# Nanobody design against Spore-associated protein A

The target is Spore-associated protein A from Streptosporangium, possibly a single domain of it.

Target sequence: MKLRRMAAAGLITTATLAGGMVTAGPASAASYNGSCGSGYSVSHSVSSTTGTVFVTYNSSNGYNCAVAIANRRYSTAVQMSVWIRLSSNHQKYKSEDGKFHSYAGPVFLYGKNSCIDYRGMIAGAGAGANKVACG

Starting nanobody, numbered sequentially along the chain: QVQLVESGGGLVQAEGSLRLSCLVSGDISSGYTLGWYRQAPGKQREFVARITSAGSTDYADSVRGRFTISKDNSKKTLYLQMGSLQPEDTAVYYCRLRSLNDYWGQGTQVTVSS

Predicted structure:
């Protein structure tokens, strides 16, 4: 009953393409890489399609530390940045921007009893938050 | 207060090896990234390799597989082991410490002859 093209790869290929196509999911979200050092604990993170920005805090010295980490290592360096600033005074900020393979930062900002804003950008996509880490 | 002093540069034949050292003196916080950058004549300074205080590493594509960054915490020394050197690796190599502040060394010359 089925024509050669309908019985051959046509039907199975159409069904396979429609129902059996496997697309690779996005890379796993990046894990914190420890670059802020001992005494710093992750307090905030936010992810984009390309990476995660981590904020850590050290209660012994009052510093916040931010690092933007890509979901994967890029074989060719791509533009990455991370910045952190006081929410109450945007002139008090620290940043790193450049072409990297895996991460930007760490950057450190004193912020005991202060809220901070932070953002990371990796390969044209970014994420951040305002008025966080207020202790 | 923090000082970085590079050493180990010199003249080497293509396909040769060289090990750079960077002695870190002064008080640094527990969080940092140590790295190597280089600047060839007429070019902008470029990233080579870096290592975090926790030991995570990152490399420029042009050196991955040929160069190895490492550190010795007891000696407060950063290393760059450079293998399979090519004339394109000729540059002044700078040590960088990014911590609560951002510090640079004065550089060491590496020259790779063909």
């Amino acid at each position: 009953m089925k024509l050669r093209r309908m019985a051959a790869a046509g039907l199975i290929t159409t069904a396979t393409l429609a129902g059996g196509m496997v697309t690779a999911g996005p890379a796993s979200a990046a894990s914190y890489n420890g670059s802020c050092g001992s005494g710093y604990s992750v307090s905030h993170s936010v992810s984009s399609t390309t990476g995660t920005v981590f904020v850590t805090y050290n209660s012994s010295n009052g510093y916040n530390c931010a690092v933007a980490i890509a979901n994967r290592r890029y074989s060719t360096a791509v533009q990455m940045s991370v910045w952190i600033r006081l929410s109450s005074n945007h002139q008090k900020y620290k940043s790193e921007d450049g072409k990297f393979h895996s991460y930007a930062g760490p950057v450190f900002l004193y912020g005991k009893n202060s809220c901070i804003d932070y953002r990371g950008m990796i390969a044209g996509a970014g994420a951040g938050a305002n008025k966080v880490a207020c202790g | 207060q923090v000082q970085l002093v590079e050493s180990g540069g010199g003249l080497v034949q293509a396909e040769g090896s060289l090990r750079l050292s960077c002695l870190v003196s002064g008080d640094i916080s527990s969080g940092y990234t140590l790295g190597w950058y280089r600047q060839a004549p007429g070019k902008q300074r470029e990233f080579v390799a870096r290592i975090t205080s926790a030991g995570s590493t990152d490399y420029a594509d042009s050196v991955r597989g040929r160069f190895t960054i490492s550190k010795d915490n007891s000696k407060k020394t950063l290393y760059l082991q450079m293998g399979s050197l090519q004339p394109e690796d000729t540059a002044v190599y700078y040590c960088r410490l990014r911590s609560l502040n951002d510090y640079w060394g004065q550089g060491t010359q590496v020259t790779v002859s063909s």

All structures and binding outcomes here are computed predictions, untested by experiment.

## The binder loops near target C36 and Y103

Binder G31, in CDR1, forms a backbone-to-backbone hydrogen bond with target C36. What does G31K do?

Result: Predicted affinity falls sharply, and the starting nanobody remains the parent sequence. The variant has no reliable pose. Glycine probably allows a close backbone approach that leaves little room for lysine.

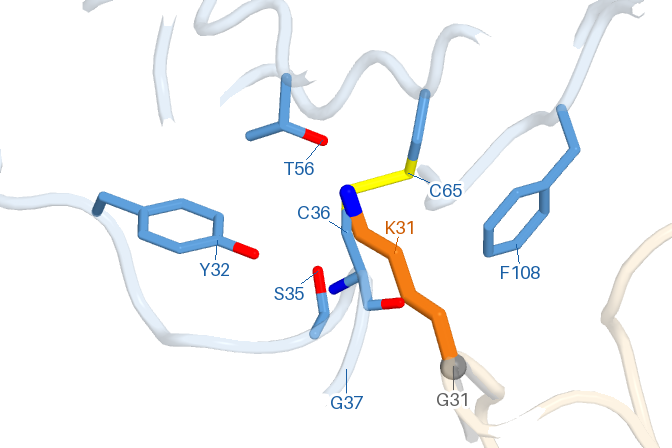
G31K overlaid on the parent pose near target S35, C36 and G37, with the old side chain gray, the new one orange and target residues blue. Only one of the repeated predictions is pictured each time, with dashes for its possible hydrogen bonds; the description keeps to bonds found in a majority of the models.

Binder R50, in CDR2, forms a salt bridge with target E96, packs against target F100 and Y103, and hydrogen-bonds to the Y103 backbone. How does R50S compare?

Result: The mutation is predicted to diminish binding and is dropped. No dependable pose emerges. Serine is short and uncharged, so it probably cannot reach the acid or cover the aromatic rings.

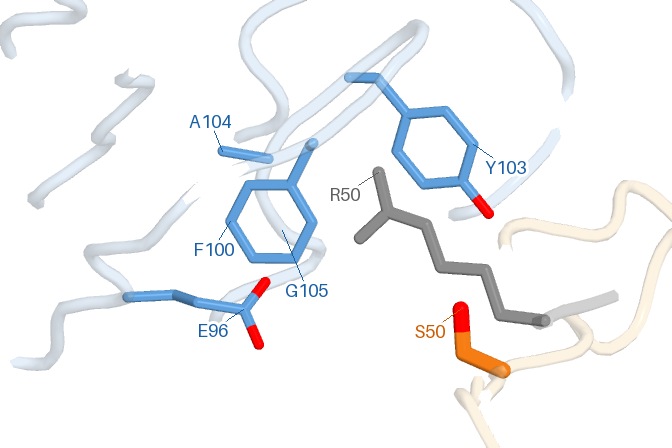
R50S with target E96, F100 and Y103.

Binder D58, in CDR2, rests against target H101 and hydrogen-bonds to the backbone of H101 and S102. Binder S99, in CDR3, only grazes target F108. What follows from D58V/S99D?

Result: This variant is a poorer predicted binder, so the parent sequence stands. Its placement is uncertain. Valine's side chain cannot hydrogen-bond, which is a plausible cause, but the added charge at position 99 could also contribute.

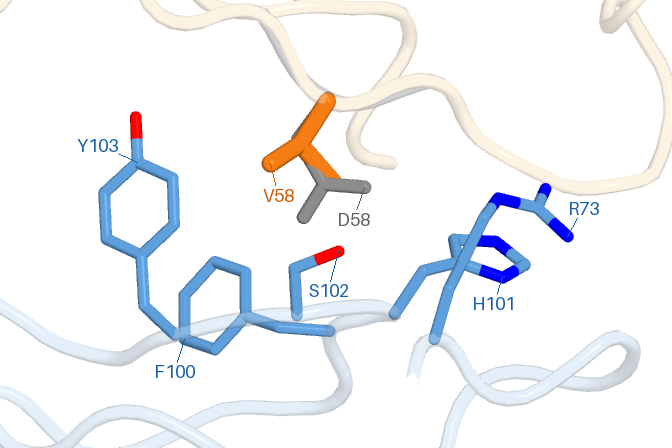
D58V overlaid on the parent pose beside target H101 and S102.

What happens if G31F puts an aromatic ring on the binder residue whose backbone bonds to target C36?

Result: The mutation is expected to reduce affinity and is not kept. The complex cannot be modelled with confidence. A neutral ring and a charged lysine both fare poorly, suggesting that size or backbone shape matters more than charge.

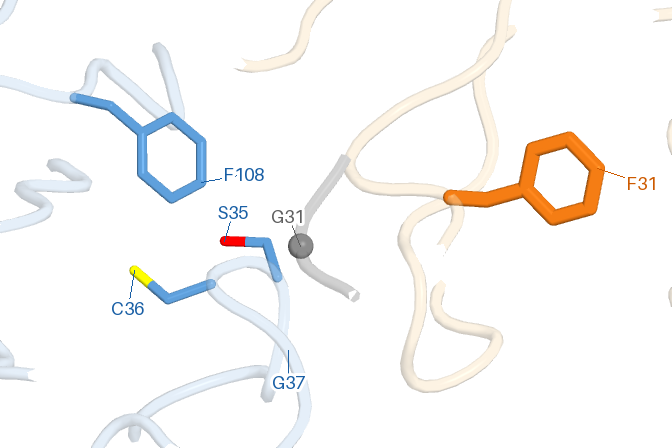
G31F overlaid on the parent pose near target S35, C36 and G37.

G31I/R96K alters the same C36-bonding glycine along with binder R96, a CDR3 residue in marginal contact with target E96. How does the pair fare?

Result: Predicted affinity falls, leaving the parent sequence unchanged. No convincing pose is found. Branched isoleucine fits the idea that position 31 lacks room, although the effect of R96K cannot be separated out.

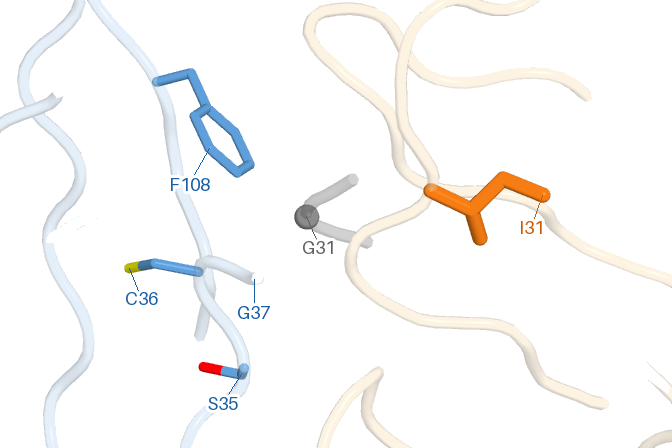
G31I overlaid on the parent pose near target S35, C36 and G37.

## Around target E96 and Y63

Binder T33, in CDR1, brushes target Y103, G105 and P106. Binder L100, in CDR3, packs against target Y63 and F108, and its backbone hydrogen-bonds to target K94. What is the effect of T33Q/L100Y?

Result: The pair is predicted to boost binding greatly, and this variant becomes the parent sequence. Q33 hydrogen-bonds to target E96 and the G105 backbone. Y100 keeps the Y63 and K94 contacts, gives up the F108 packing and hydrogen-bonds to target N61. Binder D58 also gains a hydrogen bond to the target H101 side chain. Both longer side chains seem to reach polar partners that their predecessors could not, but neither can be credited alone.

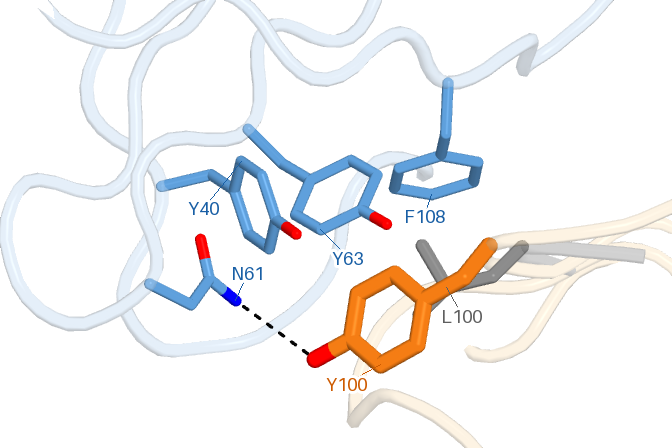
L100Y with target Y40, N61, Y63 and F108.

Binder R50 and R98 both form salt bridges with target E96. R50 also engages target F100 and Y103, while R98, in CDR3, hydrogen-bonds to the target S95 backbone. What does R50Y/R98L do?

Result: Predicted affinity drops steeply, and the variant is discarded. It has no trustworthy pose. Tyrosine and leucine can pack, but neither offers a positive charge, so E96 probably loses its countercharge. The loss cannot be divided between the mutations.

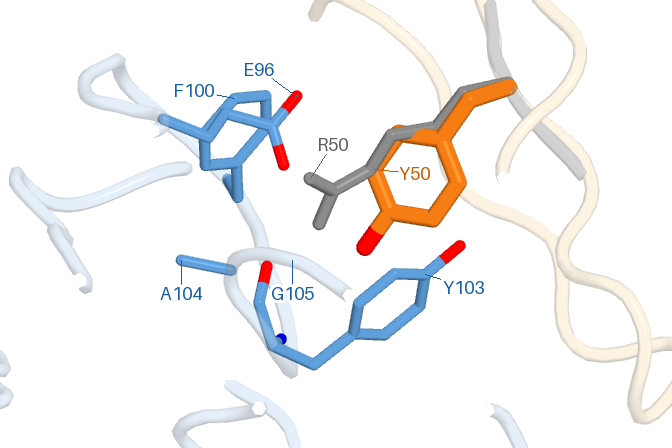
R50Y overlaid on the parent pose near target E96, F100 and Y103.

## CDR2 beside target H101

In the current parent sequence, binder D58 forms a salt bridge with target R73, packs against target F100 and H101, and hydrogen-bonds to the backbone and side chain of H101. How does D58F fare?

Result: This mutation is predicted to be strongly deleterious and is set aside. The pose is unresolved. Despite the aromatic neighbors, the site appears to need aspartate's compact, hydrogen-bond-accepting carboxylate.

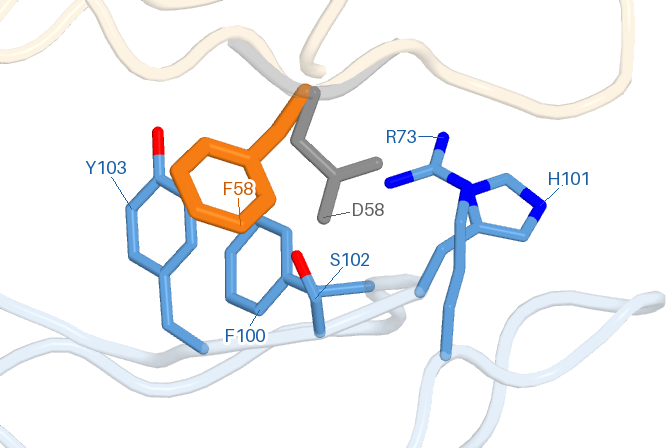
D58F overlaid on the parent pose near target R73, F100 and H101.

Next along CDR2, binder Y59 hydrogen-bonds to target H101 through its backbone. What does Y59M change?

Result: The variant is a better predicted binder and becomes the parent sequence, now carrying T33Q/Y59M/L100Y. M59 makes only slight contact with H101, so the contacts do not explain the gain.

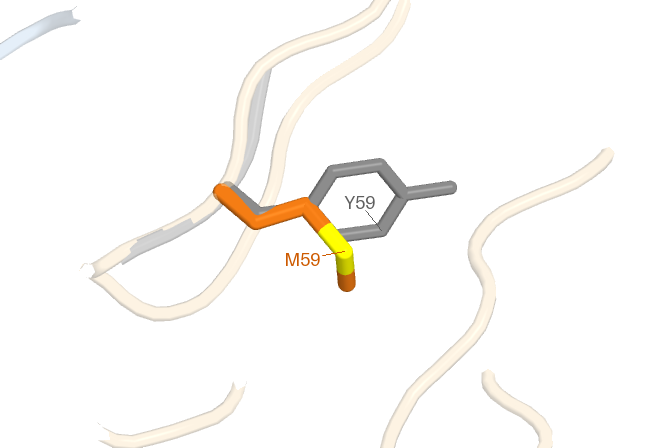
Y59M, with no target residue close enough to be drawn.

## Across the CDR1, CDR2 and CDR3 contacts

Binder S30, in CDR1, hydrogen-bonds to both the backbone and side chain of target S38. What comes of S30I?

Result: The mutation is expected to reduce affinity substantially and is not carried forward. I30 makes no lasting contact with the target, and binder D58 loses a hydrogen bond to target H101. The serine hydroxyl probably anchors this edge, and losing it may shift the binder enough to disturb a distant contact.

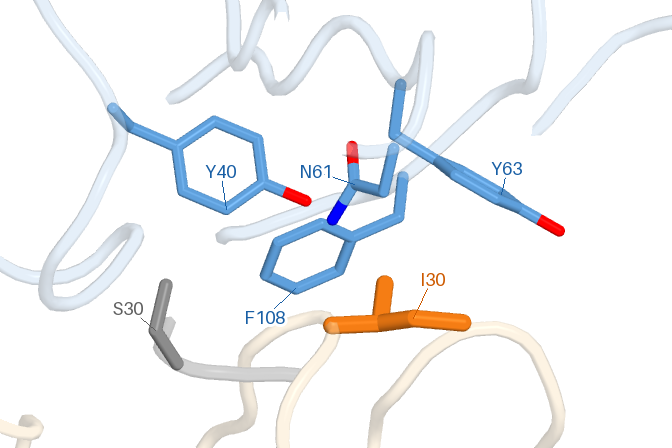
S30I, with the earlier binder overlaid on the new pose, and target Y40, N61, Y63 and F108.

Binder Q33 hydrogen-bonds to target E96 and the G105 backbone and lies against P106. Binder D58 packs against target F100 and H101 and hydrogen-bonds to H101. What is the effect of Q33N/D58H?

Result: Predicted affinity falls a long way, so the parent sequence is retained. The variant cannot be placed reliably. Asparagine keeps the amide but may be too short, while histidine replaces the carboxylate with a bulkier ring. Either mutation, or both, could be responsible.

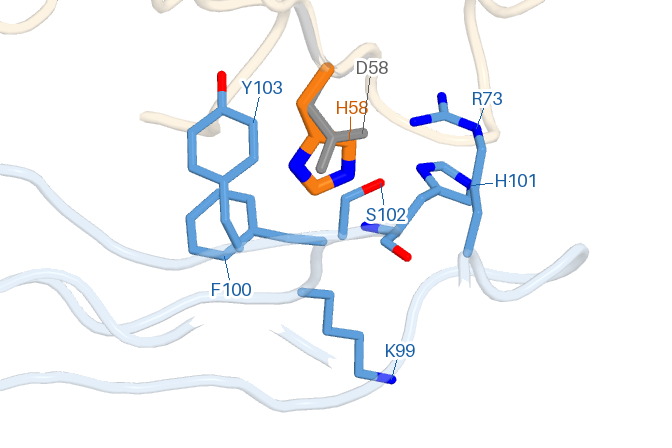
D58H overlaid on the parent pose near target R73, F100 and H101.

Binder S53, in CDR2, only lightly touches target S35 in this parent sequence. How does S53H compare?

Result: It is a much poorer predicted binder and is dropped. H53 packs against target G37, and binder Y100 gains packing with target F108. However, hydrogen bonds are lost from binder S30 to target S38, from binder Q33 to target E96, and from the binder S56 backbone to target Y103. The larger ring seems to nudge the binder out of position, trading polar bonds for packing of less value.

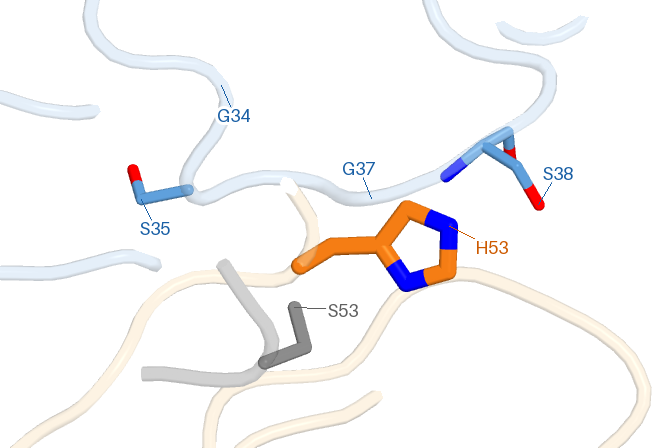
S53H with target G34, S35, G37 and S38.

Binder S99 skims target F108, while binder Y100 packs against target Y63 and bonds to target K94 through its backbone. What does S99R/Y100L, which restores the original leucine, do?

Result: The pair is predicted to diminish binding severely, and neither mutation is kept. No clear pose emerges. Arginine may crowd the loop, or tyrosine's larger surface may be missed. Because both change together, this does not isolate the value of Y100.

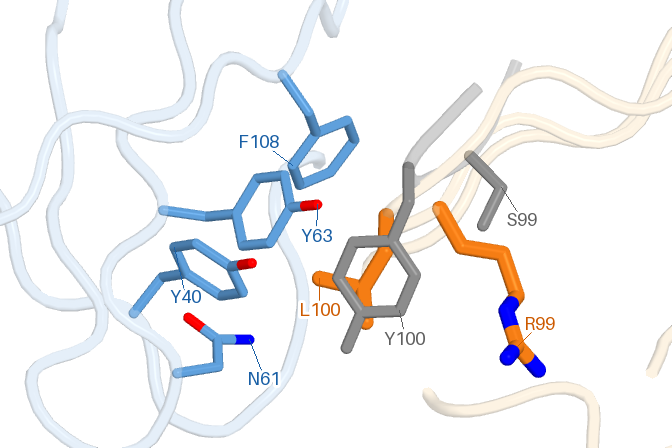
S99R/Y100L with target Y40, N61, Y63 and F108.

Binder Y32, in CDR1, has only glancing contact with target S35, P106 and F108. What happens with Y32T?

Result: Predicted affinity falls markedly, and the parent sequence stays. The binding pose is uncertain. Such faint contacts do not account for the loss, though the ring may support the shape of CDR1.

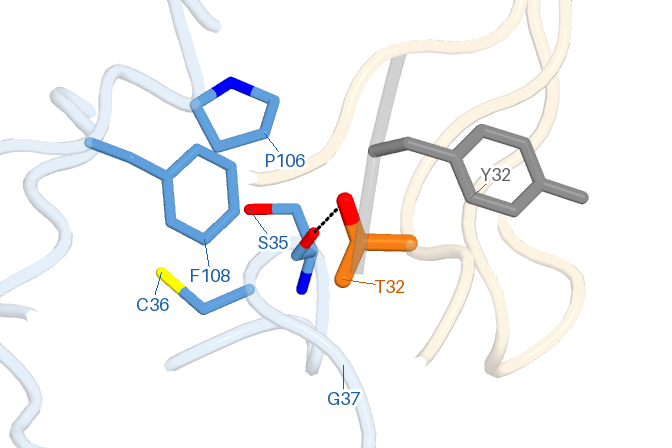
Y32T with target S35, P106 and F108.

D58W/S99L alters binder D58, which packs against target F100 and H101 and hydrogen-bonds to H101, together with binder S99 at the fringe of target F108. How does it fare?

Result: The combination is predicted to be highly deleterious and is discarded. It yields no reliable pose. Tryptophan, like valine, phenylalanine and histidine, removes the carboxylate at position 58, a likely shared cause. S99L may add to the loss.

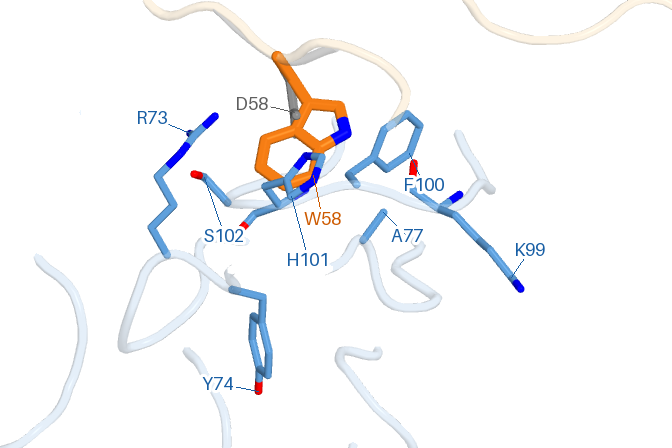
D58W overlaid on the parent pose near target R73, F100 and H101.

## The full interface

The best design carries T33Q/Y59M/L100Y. It is a far better predicted binder than the starting nanobody, and its interface is modelled with moderate confidence.

Final sequence: QVQLVESGGGLVQAEGSLRLSCLVSGDISSGYQLGWYRQAPGKQREFVARITSAGSTDMADSVRGRFTISKDNSKKTLYLQMGSLQPEDTAVYYCRLRSYNDYWGQGTQVTVSS

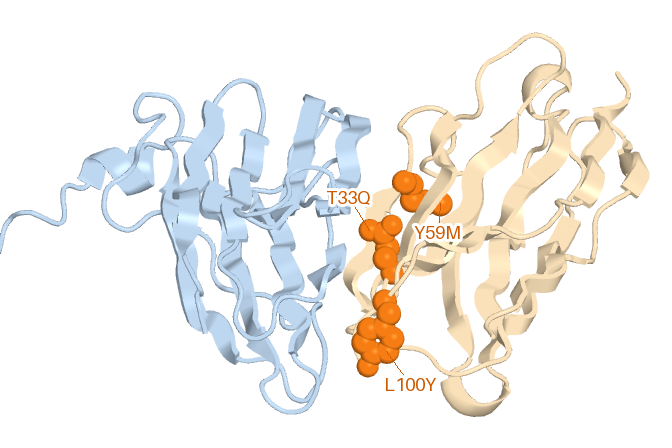
The whole final complex, with the target pale blue, the binder pale orange and the side chains that differ from the start as orange spheres.

The predictions favor positive and polar groups around target E96: salt bridges from binder R50 and R98, and a hydrogen bond from binder Q33. R50's long side chain also covers target F100 and Y103. Beside target H101, they favor a compact acid at binder position 58, with methionine preferred to tyrosine at 59 for unclear reasons. The binder framework contributes here too, with F47 against target F100 and both D61 and R64 hydrogen-bonding to target H101.

Along target S35 to S38, small binder residues are preferred: a serine hydroxyl at 30, glycine at 31 and serine at 53. Binder Y100 suits the surface at target Y63, although its predicted benefit is seen only together with Q33.

The predictions argue against adding bulk at binder positions 31 and 53, removing the charges at 50 and 58, or making position 30 hydrophobic. They also caution against treating a lightly contacting residue as free to change, since mutating either Y32 or S53 alone greatly lowers predicted affinity.